The target was a bacterial ABM domain-containing protein. The site addressed by the binder, a nanobody, was a mostly helical surface with a neighboring strand, where hydrophobic and charged side chains lay close together.

Target sequence: MSQPYLQVIAHYHAQPGAQEQVGALLARLAEHTRTEPANLYYEYFQSGSDPCHFVILEKYRDMHGLDEHRQTAHFQAIGIGQIIPLLARREVESHMVTPDS

Starting nanobody: QWQLVESGGGLVQAGGSLRLSCTASGFTFSDYSMGWYRQTAGNEREWVAWITTRGTAFYADSVKGRFTISRDNAKNTVYLQMNSLKPEDTAVYYCAALYLNLDSSRQRMYWGQGTPVTVSS

Folding the sequences together gives this model.
């Protein structure tokens, strides 16, 4: 039986001209995030119609796993310190998913 | 109204120290992560240090061991203690505040106007 998980959907809107740097930083952030014990999934996607718009799909066991992610050195250094200043805006939503199996 | 005001910049000799302050007003300071960035002419703004709402600090490699970020929630103030200053630390230093909530549909990132620091050799 599949266990419940927290689905996180993040929207990163890069400032005009910063989209290539944001993409490169996301690649590095994703690589580190996938090593976290509580991270079940991490992928990022660039919009085909708006190259400044990225969507990140993340899965964690629960809210505690996401809280641990936010305290990691790589999220603080890459995500907060380098990506966030390059964004015009950021939107995040999350919800628990109970898989049908 | 949101406001971030930096102070404490100036001219200092290499090897010296400065303490930057950033005082915030118009909000619940304890709900915001705070940070310091710096910028030299013709370059992109560089992250220096970050402190979470819980008080955990993170630093860029170029300043580890020399700089210390701290916060005083009672005074709505974040500090950057800069020791063993080098000429390459010369920049305009900016305070930043971020509200980051997983259940929020929006984030907010605010910047101060900057305080210049010059380190002479």
């Amino acid at each position: 039986m599949s266990q419940p998980y927290l689905q996180v959907i993040a929207h990163y809107h890069a400032q005009p001209g910063a989209q290539e740097q944001v993409g490169a930083l996301l690649a590095r952030l994703a690589e580190h995030t996938r090593t976290e014990p509580a991270n079940l999934y991490y992928e990022y996607f660039q919009s085909g119609s708006d190259p400044c718009h990225f969507v990140i799909l993340e899965k964690y066991r629960d809210m505690h796993g996401l809280d641990e992610h936010r305290q990691t050195a790589h999220f603080q250094a890459i995500g907060i310190g380098q990506i966030i200043p390059l964004l015009a805006r950021r939107e995040v939503e999350s919800h628990m998913v109970t898989p049908d199996s | 109204q949101w406001q971030l005001v930096e102070s404490g910049g100036g001219l200092v000799q290499a090897g010296g120290s400065l303490r930057l302050s950033c005082t915030a007003s118009g909000f619940t300071f304890s709900d915001y992560s705070m940070g310091w960035y710096r910028q030299t002419a013709g370059n992109e703004r560089e992250w220096v240090a970050w402190i979470t709402t819980r008080g955990t600090a993170f630093y860029a490699d170029s300043v580890k061991g020399r700089f210390t970020i701290s916060r005083d929630n009672a005074k709505n103030t974040v500090y950057l203690q800069m020791n063993s200053l080098k000429p390459e630390d010369t920049a305009v230093y900016y305070c930043a505040a971020l509200y980051l909530n997983l259940d929020s549909s929006r984030q907010r990132m605010y910047w101060g106007q900057g305080t210049p620091v010059t380190v002479s050799s």

All structures and outcomes here were computed, not measured, and real binding may differ. Each mutant was made from, and compared with, the best design so far, called the template. Residues are numbered sequentially along each chain, without antibody conventions.

## Mutant 1: D103→E and S105→Y

Set against the template, the D103→E, S105→Y mutant was a weaker predicted binder. Both original CDR3 residues only grazed target V92, with S105 also brushing target R90. The mutant could not be placed reliably on the target, and such light contacts did not explain why.

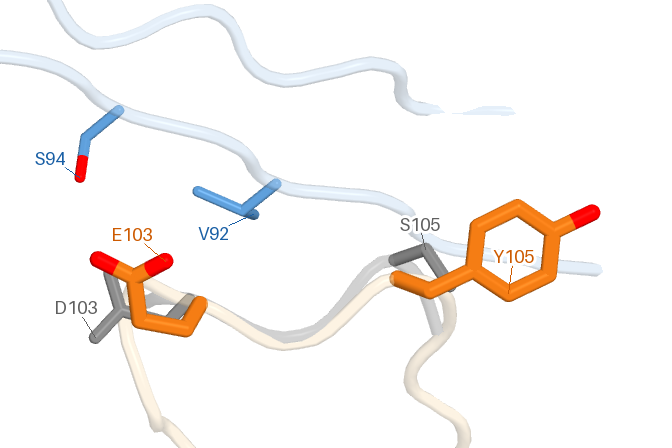
D103→E and S105→Y near target V92 and S94, with old side chains gray, new ones orange and target residues blue. Only one of the repeated predictions is pictured each time, with dashes for its possible hydrogen bonds; the text counts only contacts that most of the models share.

## Mutant 2: F58→E and S105→K

Introducing F58→E and S105→K brought a decline in predicted binding. In CDR2, F58 had rested against target T72, A73 and Q76, and the mutant had no dependable pose. Trading a packed ring for a carboxylate was a plausible cause, although the substitutions were not separated.

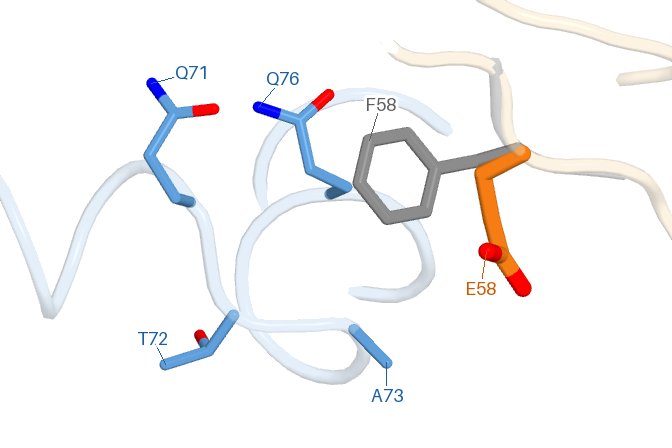
F58→E laid onto the template's pose, beside target T72, A73 and Q76.

## Mutant 3: L100→W and L102→T

L100→W with L102→T was computed to be unfavorable. In CDR3, L100 had packed against target R70, F75 and I80, and L102 against target M63, L66 and R70. No convincing complex emerged. Tryptophan may have been too bulky for the first patch, or threonine too short and polar for the second.

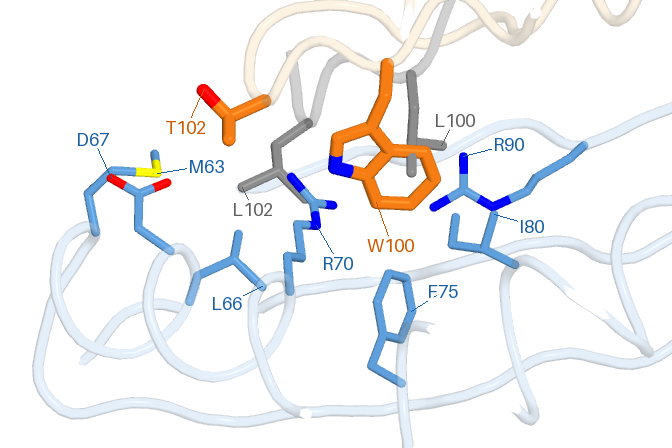
L100→W and L102→T among target M63, L66, R70, F75 and I80.

## Mutant 4: L100→P

The model indicated that L100→P weakened the interface. Besides packing, binder L100 had hydrogen-bonded through its backbone to target R70. Proline restricts the backbone and lacks leucine's reach, so it could have disturbed both interactions, but its placement was too uncertain to tell.

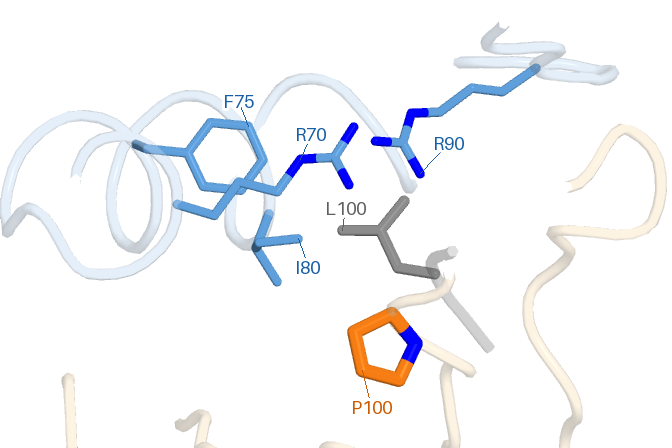
L100→P near target R70, F75, I80 and R90.

## Mutant 5: S104→G and Q107→R

The mutant carrying S104→G and Q107→R was expected to bind more weakly than the template. In CDR3, S104 had skimmed target V92, while Q107 shared a backbone-to-backbone hydrogen bond with target R90. No reliable pose was found. Glycine may have loosened the loop, or the new arginine may have been repelled by the target's.

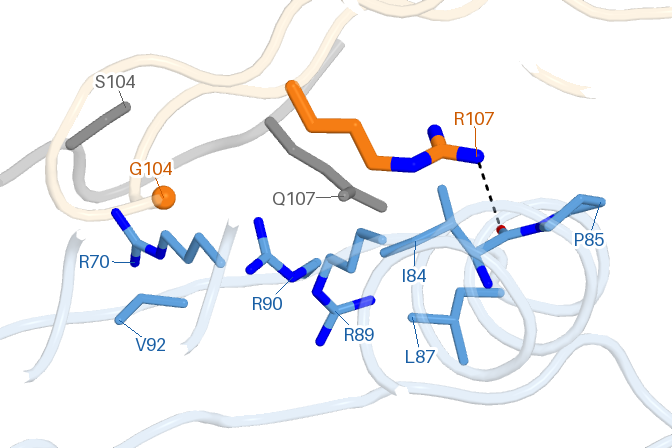
S104→G and Q107→R near target R89, R90 and V92.

## Mutant 6: T52→Y

Introducing T52→Y lowered predicted binding. This CDR2 threonine had made only glancing contact with target Q71 and Q76, and the mutant's position remained unresolved. A light contact does not guarantee spare room, and the ring may simply not have fitted.

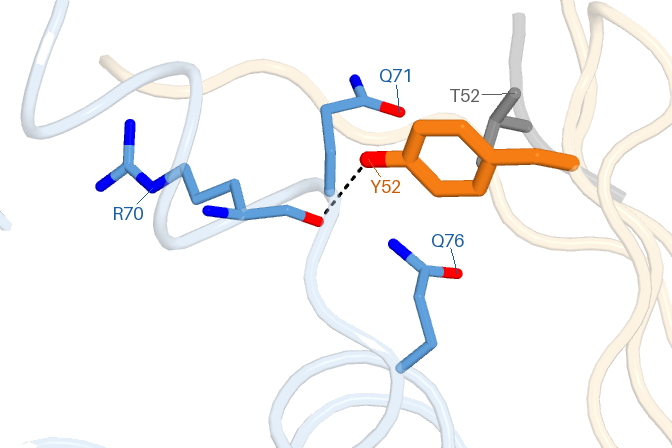
T52→Y beside target R70, Q71 and Q76.

## Mutant 7: F58→R and L100→D

F58→R with L100→D was unfavorable in the prediction. Binder F58 had covered target T72, A73 and Q76, and binder L100 had leaned on target R70, F75 and I80. No trustworthy pose remained. Burying a charge means stripping away its water, a cost either substitution could have incurred.

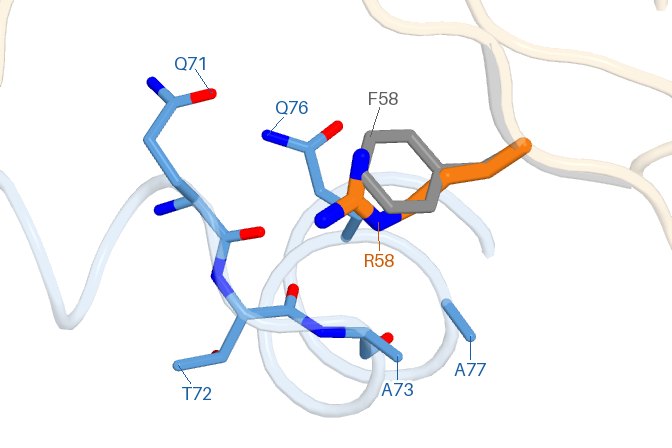
F58→R laid onto the template's pose, near target T72, A73, Q76 and A77.

## Mutant 8: F58→Y and L98→D

According to the model, F58→Y and L98→D weakened the interface. Tyrosine preserved the ring at binder position 58, whereas aspartate put a charge where CDR3 L98 had met target I80 and I84. That made L98→D the likelier cause, though no clear pose or single mutant confirmed it.

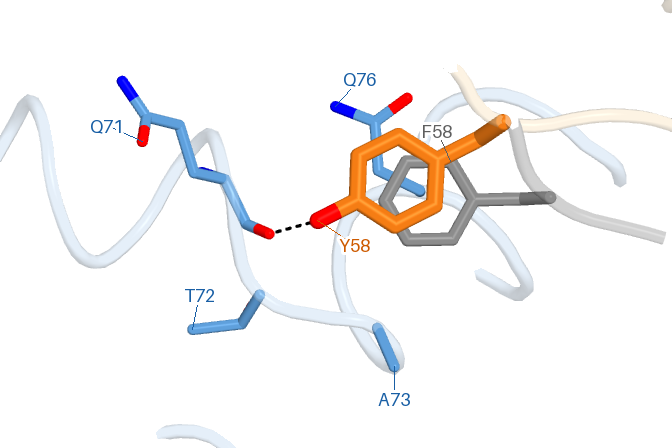
F58→Y beside target T72, A73 and Q76.

## Mutant 9: Q107→E

The Q107→E mutant was predicted to bind about as well as the template. Glutamate kept the main-chain hydrogen bond to target R90, which needs no side-chain atoms. Binder D103 gained hydrogen bonds to target S94, while binder L102 lost its packing on target R70, perhaps an even trade. The starting design remained the template.

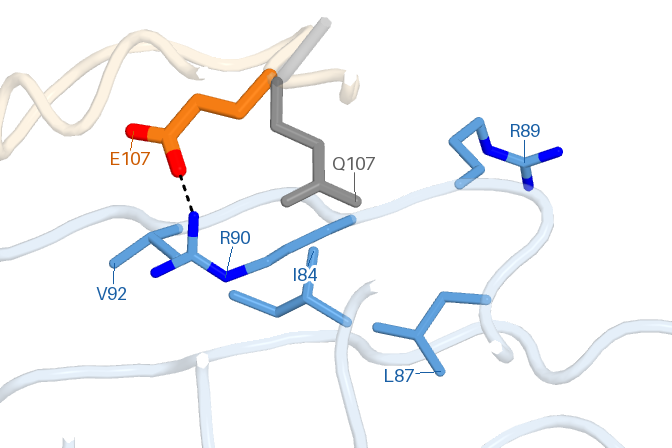
Q107→E near target L87, R89 and R90.

## Mutant 10: S33→R and M109→Y

Introducing S33→R and M109→Y improved predicted binding, and both entered the template. In CDR1, S33 had lacked a steady contact, but the longer arginine hydrogen-bonded to target Q76 and lay against I80. In CDR3, position 109 moved its packing from target I84 to P85.

Elsewhere, framework Y37 switched its hydrogen bond from the backbone of target I80 to that of G81 and left target P85. Binder L100 gained contact with target I84, the backbone of binder N101 bonded to target R90, and binder R54 lost its salt bridge to target D67. Arginine's polar tip and aliphatic stem seemed well suited to this mixed surface, but neither substitution could be credited alone.

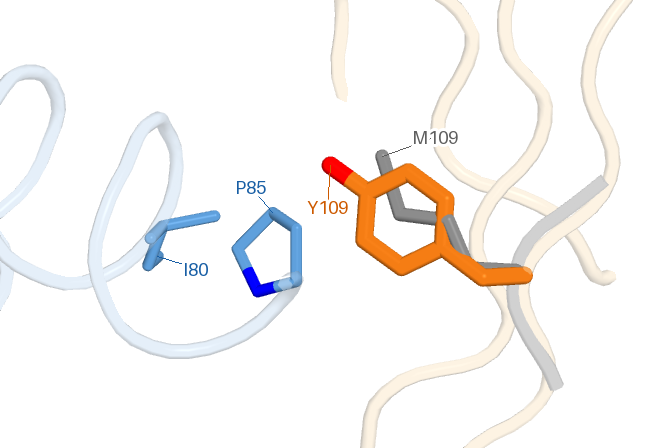
M109→Y near target I80 and P85, with the old binder laid onto the new pose.

## Mutant 11: W50→T

W50→T was computed to be favorable and was carried forward. The CDR2 tryptophan had packed against target I80, whereas threonine scarcely reached target G81. The contacts alone did not explain the gain. Possibly the large ring crowded a region where binder R33 now also met target I80.

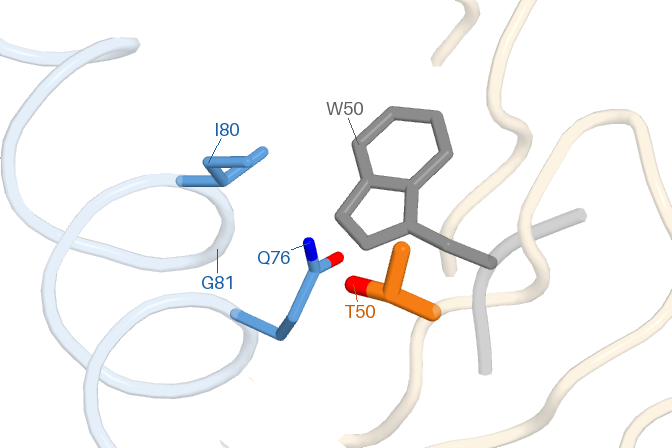
W50→T beside target Q76, I80 and G81.

## Mutant 12: L102→W and S105→E

In the model, L102→W and S105→E greatly weakened the interface. In the current template, L102 packed against target R70, F75 and I80 and bonded to R70 through its backbone. Tryptophan kept the packing and reached target R90, but lost that bond. Binder S105 had hydrogen-bonded to the backbone of target R90, whereas glutamate sat against the like-charged target E91.

Binder N101 and S104 also lost their backbone bonds to target R90, and binder D103 its salt bridge to target R70. Bulk, repulsion or both had probably displaced the loop.

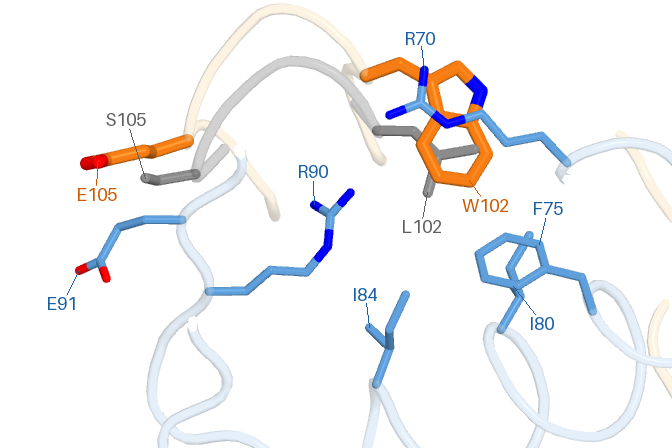
L102→W and S105→E among target R70, F75, I80, R90 and E91.

## Mutant 13: S104→G

Against the template, the S104→G mutant was a far weaker predicted binder. The backbone of binder S104 had hydrogen-bonded to target R90, and the mutant found no credible pose. Glycine has the atoms for that bond, so the loss may have reflected a loop too flexible to hold them in place.

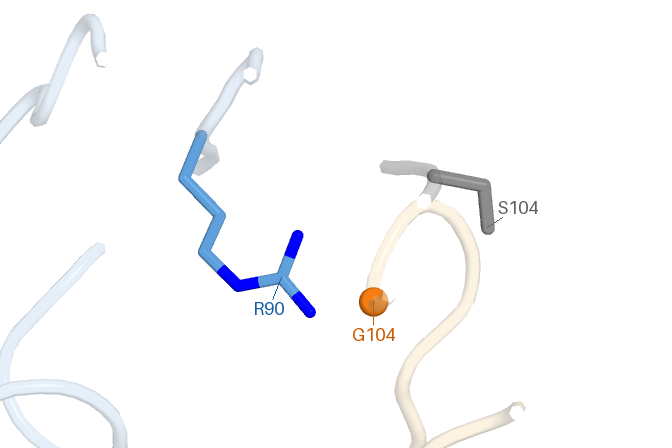
S104→G laid onto the template's pose, beside target R90.

## Mutant 14: F58→I

Introducing F58→I reduced predicted binding. The binder's phenylalanine had lain on target A73 and Q76, while isoleucine met Q76 and A77. Hydrophobicity alone was apparently insufficient, and a flat ring may have fitted this helical surface better than a branched side chain.

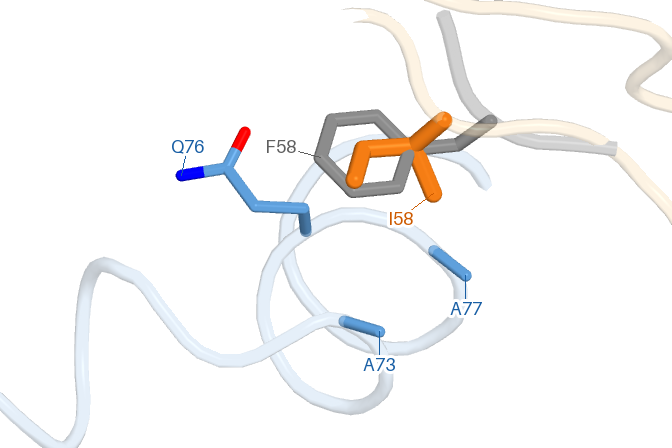
F58→I against target A73, Q76 and A77.

## Mutant 15: S105→K and Y109→L

S105→K with Y109→L was favorable in the prediction, and the mutant became the template. Lysine gave up serine's hydrogen bond to the backbone of target R90 and only grazed that residue. Leucine stayed on target P85 but lost the packing and hydrogen bond that tyrosine by then made with target I84.

Binder L98, however, gained packing on target I84. A smaller residue at 109 may have let the hydrophobic surfaces settle together, and lysine may have suited the nearby acidic target E91. The contacts explained the gain only partly, and neither substitution was isolated.

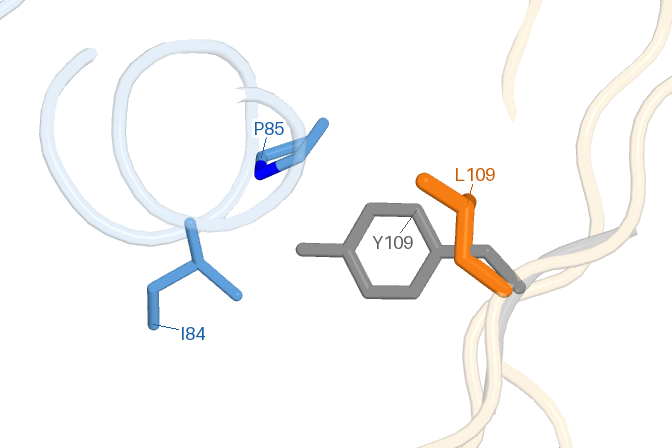
Y109→L beside target I84 and P85.

## Mutant 16: S104→K and K105→L

The model suggested that S104→K and K105→L weakened the interface. Binder position 104 lost its backbone bond to target R90, as did binder N101. Leucine at 105 packed against target E91, where lysine had merely brushed target R90, but this apparently did not compensate.

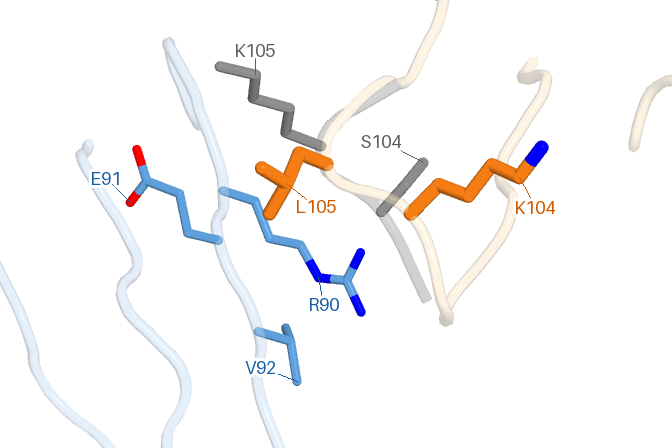
S104→K and K105→L near target R90, E91 and V92.

## Mutant 17: L102→R and S104→D

The L102→R, S104→D mutant was expected to bind far more weakly than the template. Binder L102 had engaged target R70 and F75, and the backbone of binder S104 had bonded to target R90. The mutant could not be positioned with confidence. Arginine may have been repelled by target R70, and aspartate may have reshaped the loop.

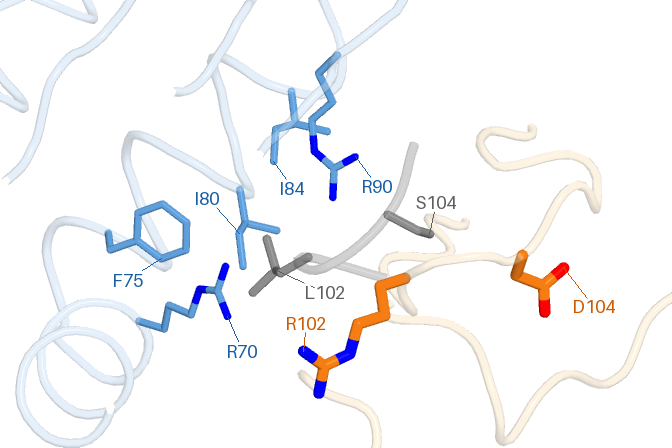
L102→R and S104→D laid onto the template's pose, near target R70, F75 and R90.

## The best design and what the target favored

Mutant 15 ranked highest, differing from the start by S33→R, W50→T, S105→K and M109→L. Its predicted binding was far better than the start's, and its interface was modelled with moderate confidence.

Final sequence: QWQLVESGGGLVQAGGSLRLSCTASGFTFSDYRMGWYRQTAGNEREWVATITTRGTAFYADSVKGRFTISRDNAKNTVYLQMNSLKPEDTAVYYCAALYLNLDSKRQRLYWGQGTPVTVSS

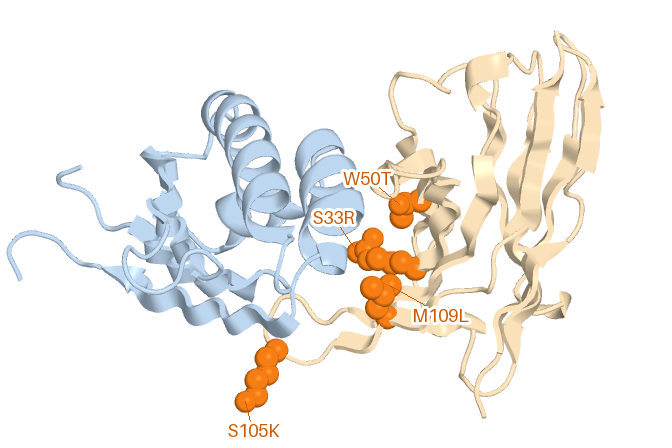
The final complex, with the target pale blue, the binder pale orange and side chains that differ from the start as orange spheres.

Over the target's helices, the predictions favored hydrophobic side chains of moderate size. Binder leucines 98, 100, 102 and 109 together covered target F75, I80, I84 and P85, while the ring of binder F58 lay on target A73 and Q76. Arginine at binder position 33 reached target Q76 and I80, and in its presence threonine was preferred to tryptophan at 50. The framework also contributed, with Y37 bonding to target G81, W47 covering target A77, G81 and Q82, and E44 meeting target Q21.

The predictions also favored a CDR3 shaped to hold the target's arginines. Binder N101 and S104 offered their backbones to target R90, while the backbone of binder L102 and the carboxylate of D103 held target R70. Serine was preferred at binder position 104, and lysine was accommodated at 105.

Single substitutions in the binder argued against tyrosine at 52, isoleucine at 58, proline at 100 and glycine at 104. Paired substitutions suggested, less certainly, avoiding charges at 58, 98, 100 and 102, tryptophan at 100 or 102, and an acidic side chain facing target E91.